Target, a Chryseobacterium protein containing an N-acyl amino acid synthase FeeM catalytic core domain: MKNIKLSVLNQSDLEQLARFVVEENFSHHDEKTSDIQSIMNKEIKYIHDEELRFSNSKVLIAKNYDNEIIGSIRTLRWNHSDILPIEKMFSINLKDLINTNHYEIWHIGRFAIKKDPDEMGIRLFKMLMAHAISDVCKNNKAIAIAECDVKLLRTLKVLGIEAIAITTSIHYLGSETVPVILTYPGLKNFLDKHRHLLCSSSEQLHQGVVLPNHQQYYTFV

Starting minibinder, 67 residues: DDDSPEARAENLAEYKVIVDKFFAILGVKEAEDAYKQFQKYKAKEQREMVKNLRKILKEMEKIQAEN

This is the structural model for those sequences.
Amino acid sequence: MKNIKLSVLNQSDLEQLARFVVEENFSHHDEKTSDIQSIMNKEIKYIHDEELRFSNSKVLIAKNYDNEIIGSIRTLRWNHSDILPIEKMFSINLKDLINTNHYEIWHIGRFAIKKDPDEMGIRLFKMLMAHAISDVCKNNKAIAIAECDVKLLRTLKVLGIEAIAITTSIHYLGSETVPVILTYPGLKNFLDKHRHLLCSSSEQLHQGVVLPNHQQYYTFV
Amino acid sequence: DDDSPEARAENLAEYKVIVDKFFAILGVKEAEDAYKQFQKYKAKEQREMVKNLRKILKEMEKIQAEN
Repeated sequence: MKNIKLSVLNQSDLEQLARFVVEENFSHHDEKTSDIQSIMNKEIKYIHDEELRFSNSKVLIAKNYDNEIIGSIRTLRWNHSDILPIEKMFSINLKDLINTNHYEIWHIGRFAIKKDPDEMGIRLFKMLMAHAISDVCKNNKAIAIAECDVKLLRTLKVLGIEAIAITTSIHYLGSETVPVILTYPGLKNFLDKHRHLLCSSSEQLHQGVVLPNHQQYYTFV
Repeated sequence: DDDSPEARAENLAEYKVIVDKFFAILGVKEAEDAYKQFQKYKAKEQREMVKNLRKILKEMEKIQAEN
């Protein structure tokens, strides 16, 4: 895992992304039953088909030297008409819940990091988050909504990204999951501390950017 | 005890004040589920959440006043 390539997902990698996200969710929270593979296959197809519907979705992926996806994050600026995963999952209607006329609403999802016994996981986490948050924070009237498991919520808290639950948790893909609001000041605070992790212009991310393979990002900043 | 029912009740009262202000700014109508989710944390975690949210609320109020 020495050199990592960061790029915007193209459609040819969408099935690989859907498998990566589902497998990482189950590998962390798995209950071994005979139905697990069927549930995973159904969810892989659901994620794949749903991402095809969102014309304004941007998925950032990280690949290792073996061309395997090891990290992902999706940002989606809501058009106020598409039904978001959070609405189906928690049986809520965002238009009824939030005054959407005054806010730019982003959905952050498909966030997964391959388990890694060295320090690469937290570096990759911060890097993916910084890029996603950079997009959201272009407007100080933006808010982000996400579905987070308990482990992700604790990580966000440690990083200074405080989340406010919209509703109580449900059990999803082997873990307790809660929908949250992330507000501009909290996101901006994280971004200001981690601006040095922003590697490129939007054009370079579409082409792919090879990241340094040593610890310079984590040791001194 | 740091995780006593009394400590949690105090933290919840502060959380309600802060979240109600956030939700008023954001136009969110119902906060009860946010309170329920908050109650799942231990008192130490609750105090840290309240501290961080109070800081963030001040920034949100500043942005709202500028608009």

The site centred on target I164, where binder helices 1 and 3 both made contact. Helix 1 continued toward target N99 and Y103, helix 2 lay along target A165 to S169, and helix 3 ran from target R154 past E162 to P185. Structures and effects on binding were all computed, not measured, and may be mistaken. Each binder mutant was compared with the parent, the best design up to that point.

F to N at position 23 with L to R at position 26 was predicted to impair binding severely. In the parent, F23 rested on target I164, while binder L26 packed against target Y103 and I181 and shared a backbone hydrogen bond with target N99. The mutant could not be placed reliably. Polar side chains probably suited these greasy contacts poorly, though neither mutation was tried alone.

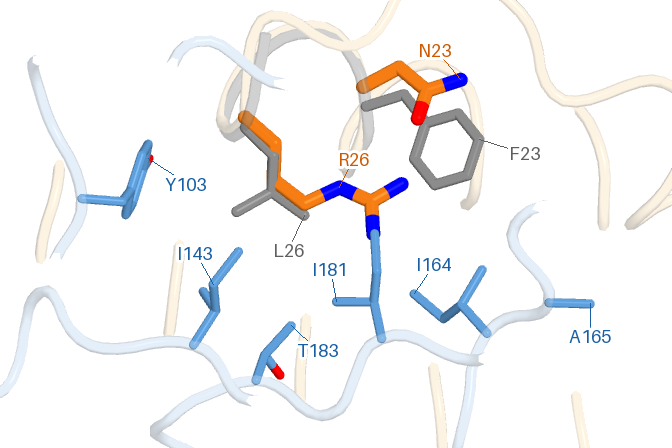
F to N at position 23 and L to R at position 26 on the parent's pose, with old side chains gray, new ones orange, and target residues including Y103, I164 and I181 blue. These views use one predicted model apiece and draw its polar contacts as dashes; the text counts only contacts that most of the models share.

With Y to L at position 15, predicted affinity fell sharply. Binder Y15, in helix 1, had only grazed target I164, yet the mutant had no dependable pose. So slight a contact did not explain the loss; the ring may have supported the binder's own fold.

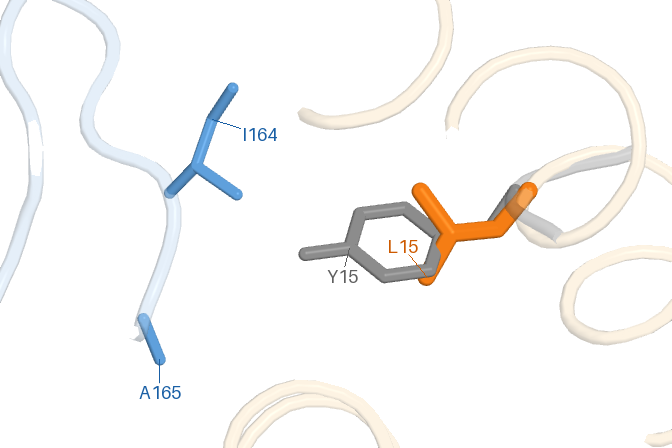
Y to L at position 15, overlaid on the parent's pose, with target I164 and A165.

I to R at position 56 plus E to R at position 59 lowered predicted affinity. Both helix 3 residues had lain against target P185, with binder I56 also touching target G186. The new binding geometry was uncertain, but two long, positive side chains may have been a poor cover for this small, uncharged patch.

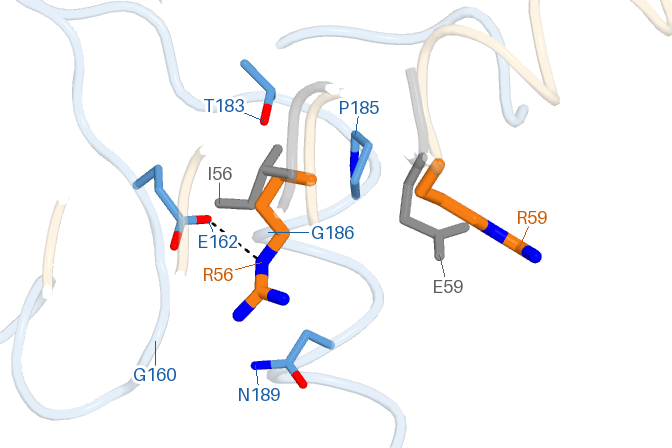
I to R at position 56 and E to R at position 59, with target E162, T183, P185 and G186.

Pairing G to T at position 27 with D to M at position 33 caused a large drop in predicted affinity. Binder G27, in a loop, had skimmed target L97 to N99, and binder D33, in helix 2, had hydrogen-bonded to target T167. No trustworthy pose emerged. The loop may have needed glycine's backbone freedom, although methionine could also have contributed.

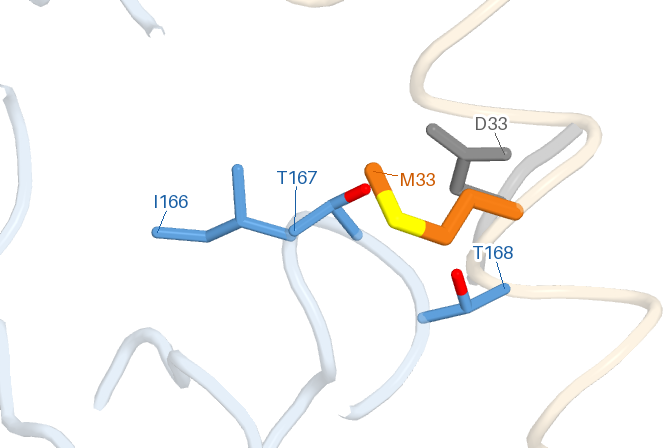
D to M at position 33 on the parent's pose, with target I166, T167 and T168.

E to Y at position 59 was predicted to weaken binding greatly. The glutamate had leaned on target P185, and the mutant's placement was unresolved. Aromatic rings often stack well on proline, so the old contact offered no clear explanation.

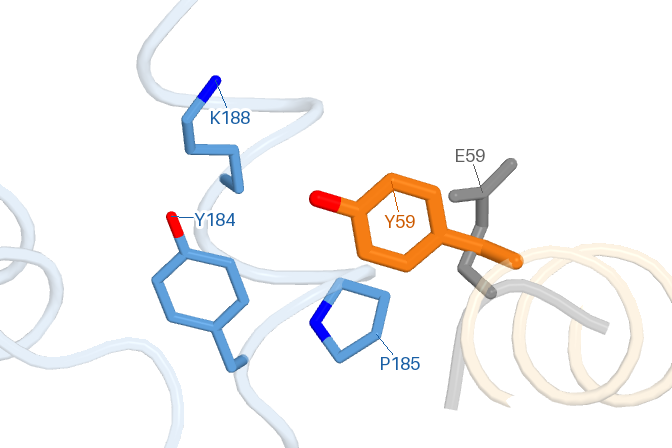
E to Y at position 59, superposed on the parent, with target Y184, P185 and K188.

After E to D at position 45 and L to N at position 53, predicted affinity fell steeply. In helix 3, E45 had formed a salt bridge with target R154, and L53 had packed against target E162 and I164. Without a reliable pose, the cause stayed open: aspartate might have fallen short of the arginine, or asparagine might have disrupted hydrophobic packing.

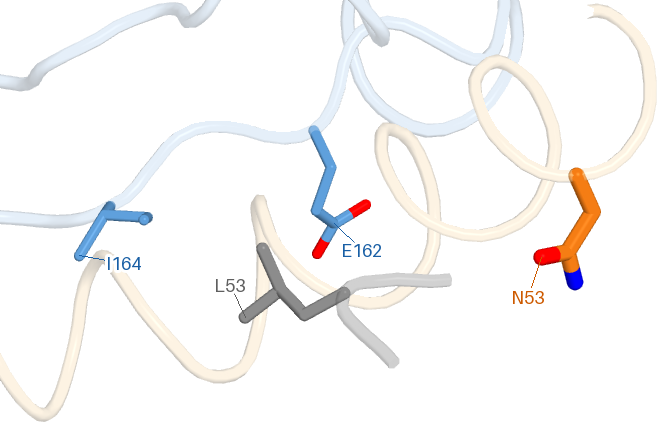
L to N at position 53 on the parent's pose, with target E162 and I164.

F to Y at position 23 together with E to L at position 59 was predicted to impair binding badly. The original side chains had touched target I164 and P185, respectively, and their replacements could not be located with confidence. Burying a hydroxyl near target I164 may have been costly, but replacing binder E59 had already been unfavorable on its own.

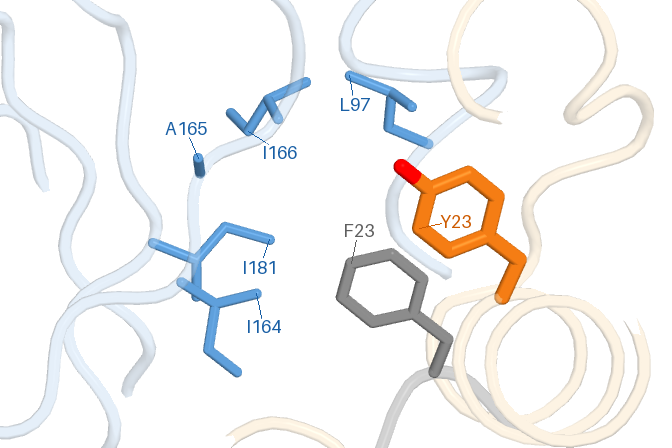
F to Y at position 23, with target L97, I164, I166 and I181.

For F to W at position 22 with A to R at position 34, predicted affinity declined. Binder F22 had contacted target I164 and T183, whereas binder A34 had scarcely reached target A165. The mutant's pose was doubtful. Both replacements were larger, making crowding a plausible cause.

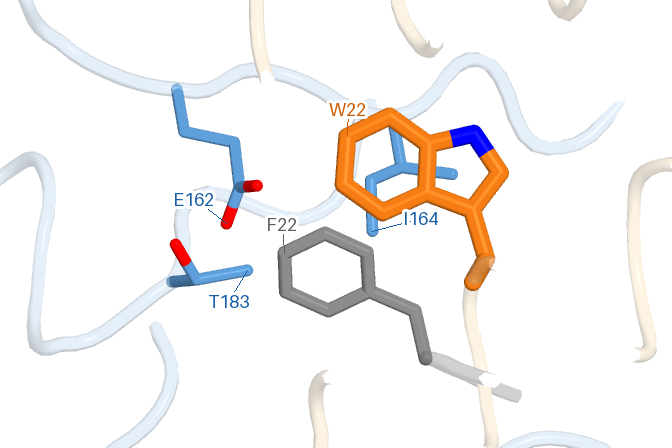
F to W at position 22, with target E162, I164 and T183.

D to A at position 33 was predicted to improve binding greatly. Aspartate had hydrogen-bonded to target T167 and packed against T167 and T168; alanine kept only the T167 packing. Binder K36 also lost contact with target T168, and binder K40 lost its hydrogen bond to target S169. These losses did not account for the gain. Alanine may have stabilized helix 2 and avoided the cost of partly burying a charge. This mutant became the parent.

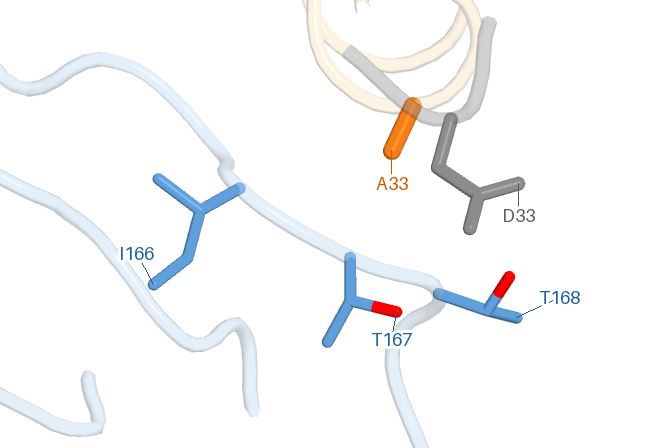
D to A at position 33, with target I166, T167 and T168.

V to H at position 28 and M to V at position 60 together reduced predicted affinity sharply. In the parent, loop residue V28 sat against target I98, and M60 against target P185. No convincing pose was obtained. Histidine may have been too bulky or polar for the loop contact, while valine is shorter than methionine and less suited to a helix.

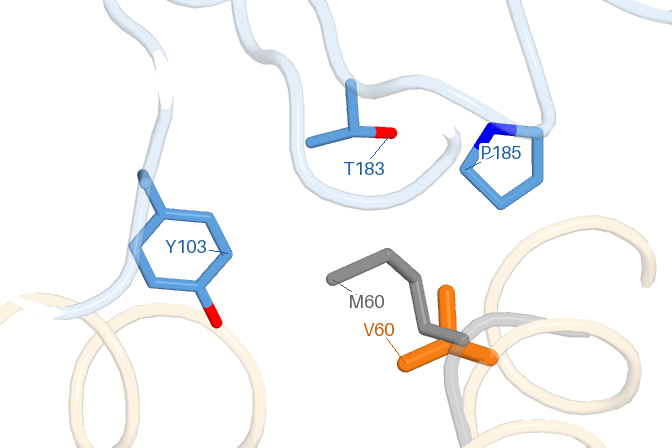
M to V at position 60, overlaid on the parent, with target Y103, T183 and P185.

E to D at position 30 left predicted affinity essentially unchanged. Either side chain in this binder loop only brushed target I166, so shortening it while keeping the charge probably mattered little. The parent was retained.

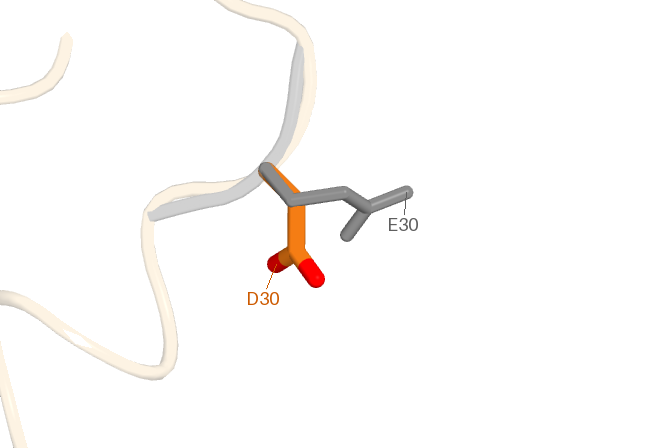
E to D at position 30, with no target residue near enough to draw.

Combining I to V at position 25 with L to F at position 53 was predicted to impair binding. Binder V25 preserved the backbone hydrogen bond to target Y103. Binder F53 still met target I164 but no longer E162, and binder V19 lost its hold on target I164. The rigid ring may have disturbed packing between helices 1 and 3, though its effect was not isolated.

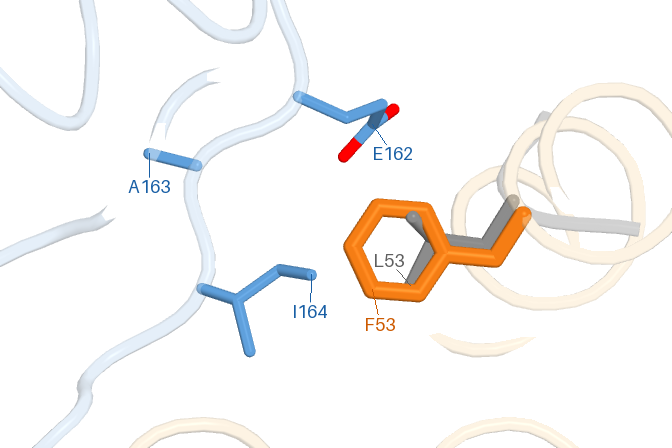
L to F at position 53, with target E162, A163 and I164.

With V to F at position 19 and N to R at position 52, predicted affinity dropped steeply. Binder N52 had hydrogen-bonded to target E162; arginine made a salt bridge there and touched target G160, but brought its charge close to target K157. Binder F19 kept the contact with target I164, while binder F22, F23 and L53 lost theirs with target T183, I164 and E162, respectively. Repulsion, crowding or both apparently outweighed the salt bridge and new contacts between binder K29 and target L97.

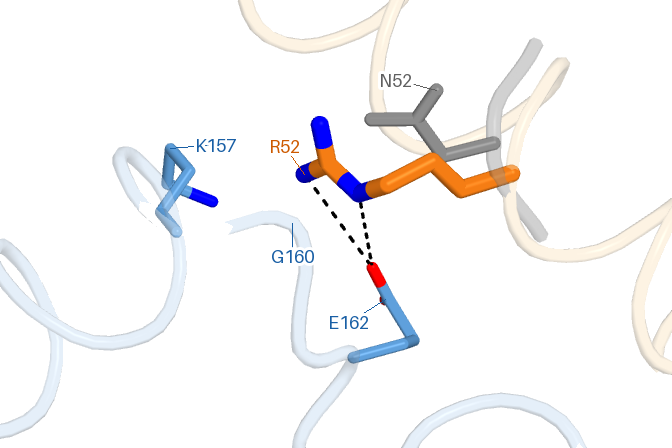
N to R at position 52, with target K157, G160 and E162.

F to I at position 22 plus Q to E at position 64 raised predicted affinity. Binder I22 stayed on target I164 but gave up T183. Binder Q64 had lacked a steady partner, whereas E64 hydrogen-bonded to target Y103 and formed a salt bridge with target K141. The backbone hydrogen bond to target N99 shifted from binder L26 to G27, binder I25 traded its hydrogen bond with target Y103 for packing, and binder K29 settled against target D96. The new charge pair was a plausible contributor, but neither mutation could be credited alone. Both were carried forward.

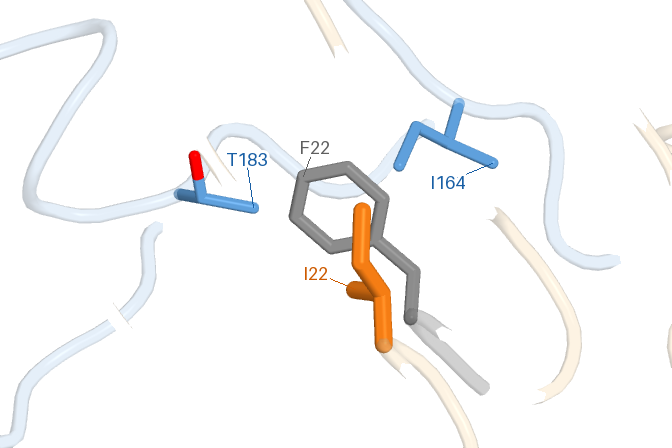
F to I at position 22, with target I164 and T183.

Q to Y at position 37 made no appreciable difference to predicted binding. The helix 2 tyrosine kept glutamine's contacts with target A165 and V178 and added L153. However, binder V19 left target I164, and binder K29 lost a hydrogen bond to the backbone of target D96. Gains and losses may have cancelled, and the parent was kept.

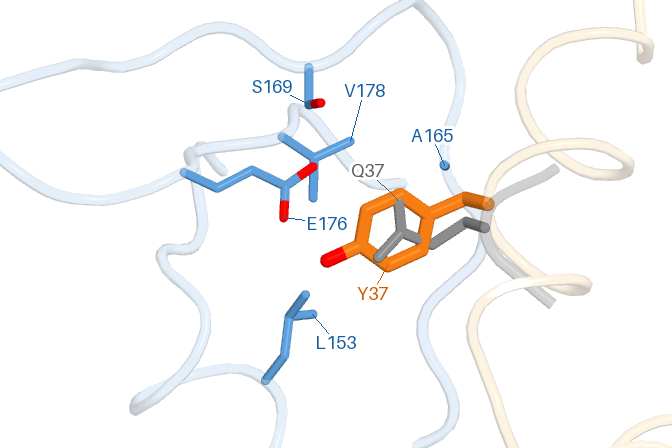
Q to Y at position 37, with target L153, A165 and V178.

G to R at position 27 with Y to D at position 41 was predicted to impair binding heavily. In the parent's loops, G27 made the backbone hydrogen bond to target N99, and Y41 lay against target K157. The mutant had no well-defined pose. Replacing glycine may have strained the turn, and aspartate, despite its complementary charge, lacked the ring's packing surface.

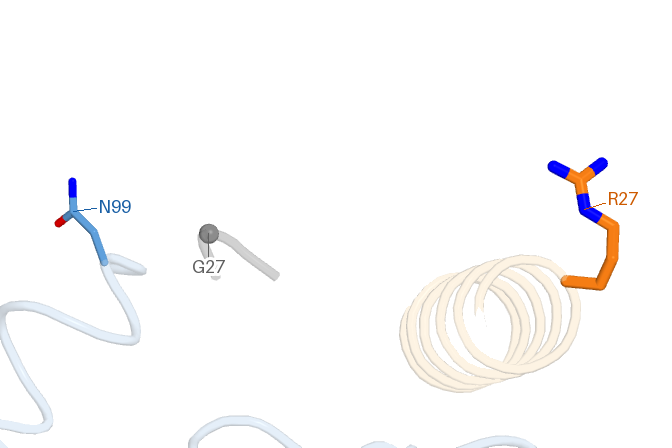
G to R at position 27 on the parent's pose, with target N99.

The best design carried D to A at position 33, F to I at position 22 and Q to E at position 64, and was predicted to bind far better than the start.

Its sequence: DDDSPEARAENLAEYKVIVDKIFAILGVKEAEAAYKQFQKYKAKEQREMVKNLRKILKEMEKIEAEN

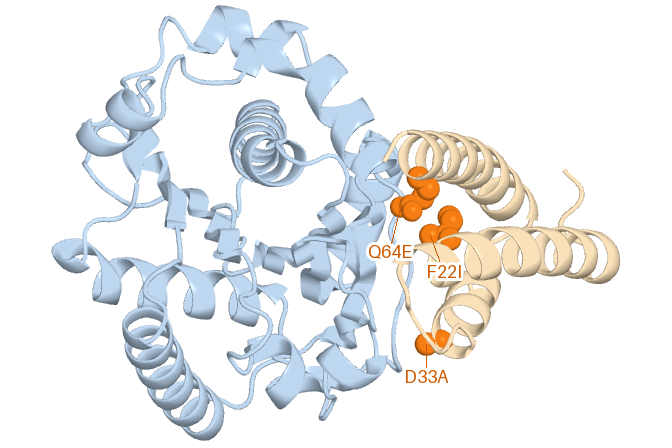
The whole final complex, with the target pale blue, the binder pale orange, and side chains differing from the start as orange spheres.

Overall, the predictions favored a closely fitted hydrophobic cluster of binder V19, I22, F23 and L53 around target I164. On one side, binder I25 and L26 covered target Y103, and a loop with glycine at 27 and valine at 28 followed target D96 to N99. Along helix 3, binder I56, E59 and M60 surrounded target P185, and neutral binder N52 hydrogen-bonded to target E162. The clearest single preference was for small, uncharged alanine at binder position 33, against target T167. Glutamate at binder position 64, facing target K141 and Y103, was favored in combination with isoleucine at 22.

The predictions disfavored leucine in place of binder Y15 and tyrosine in place of binder E59. Paired mutations also argued, less directly, against larger or polar side chains around target I164, added positive charge near target K157 or P185, and replacing binder G27. Binder positions 30 and 37 tolerated the changes tried, and an extra contact alone did not ensure higher predicted affinity.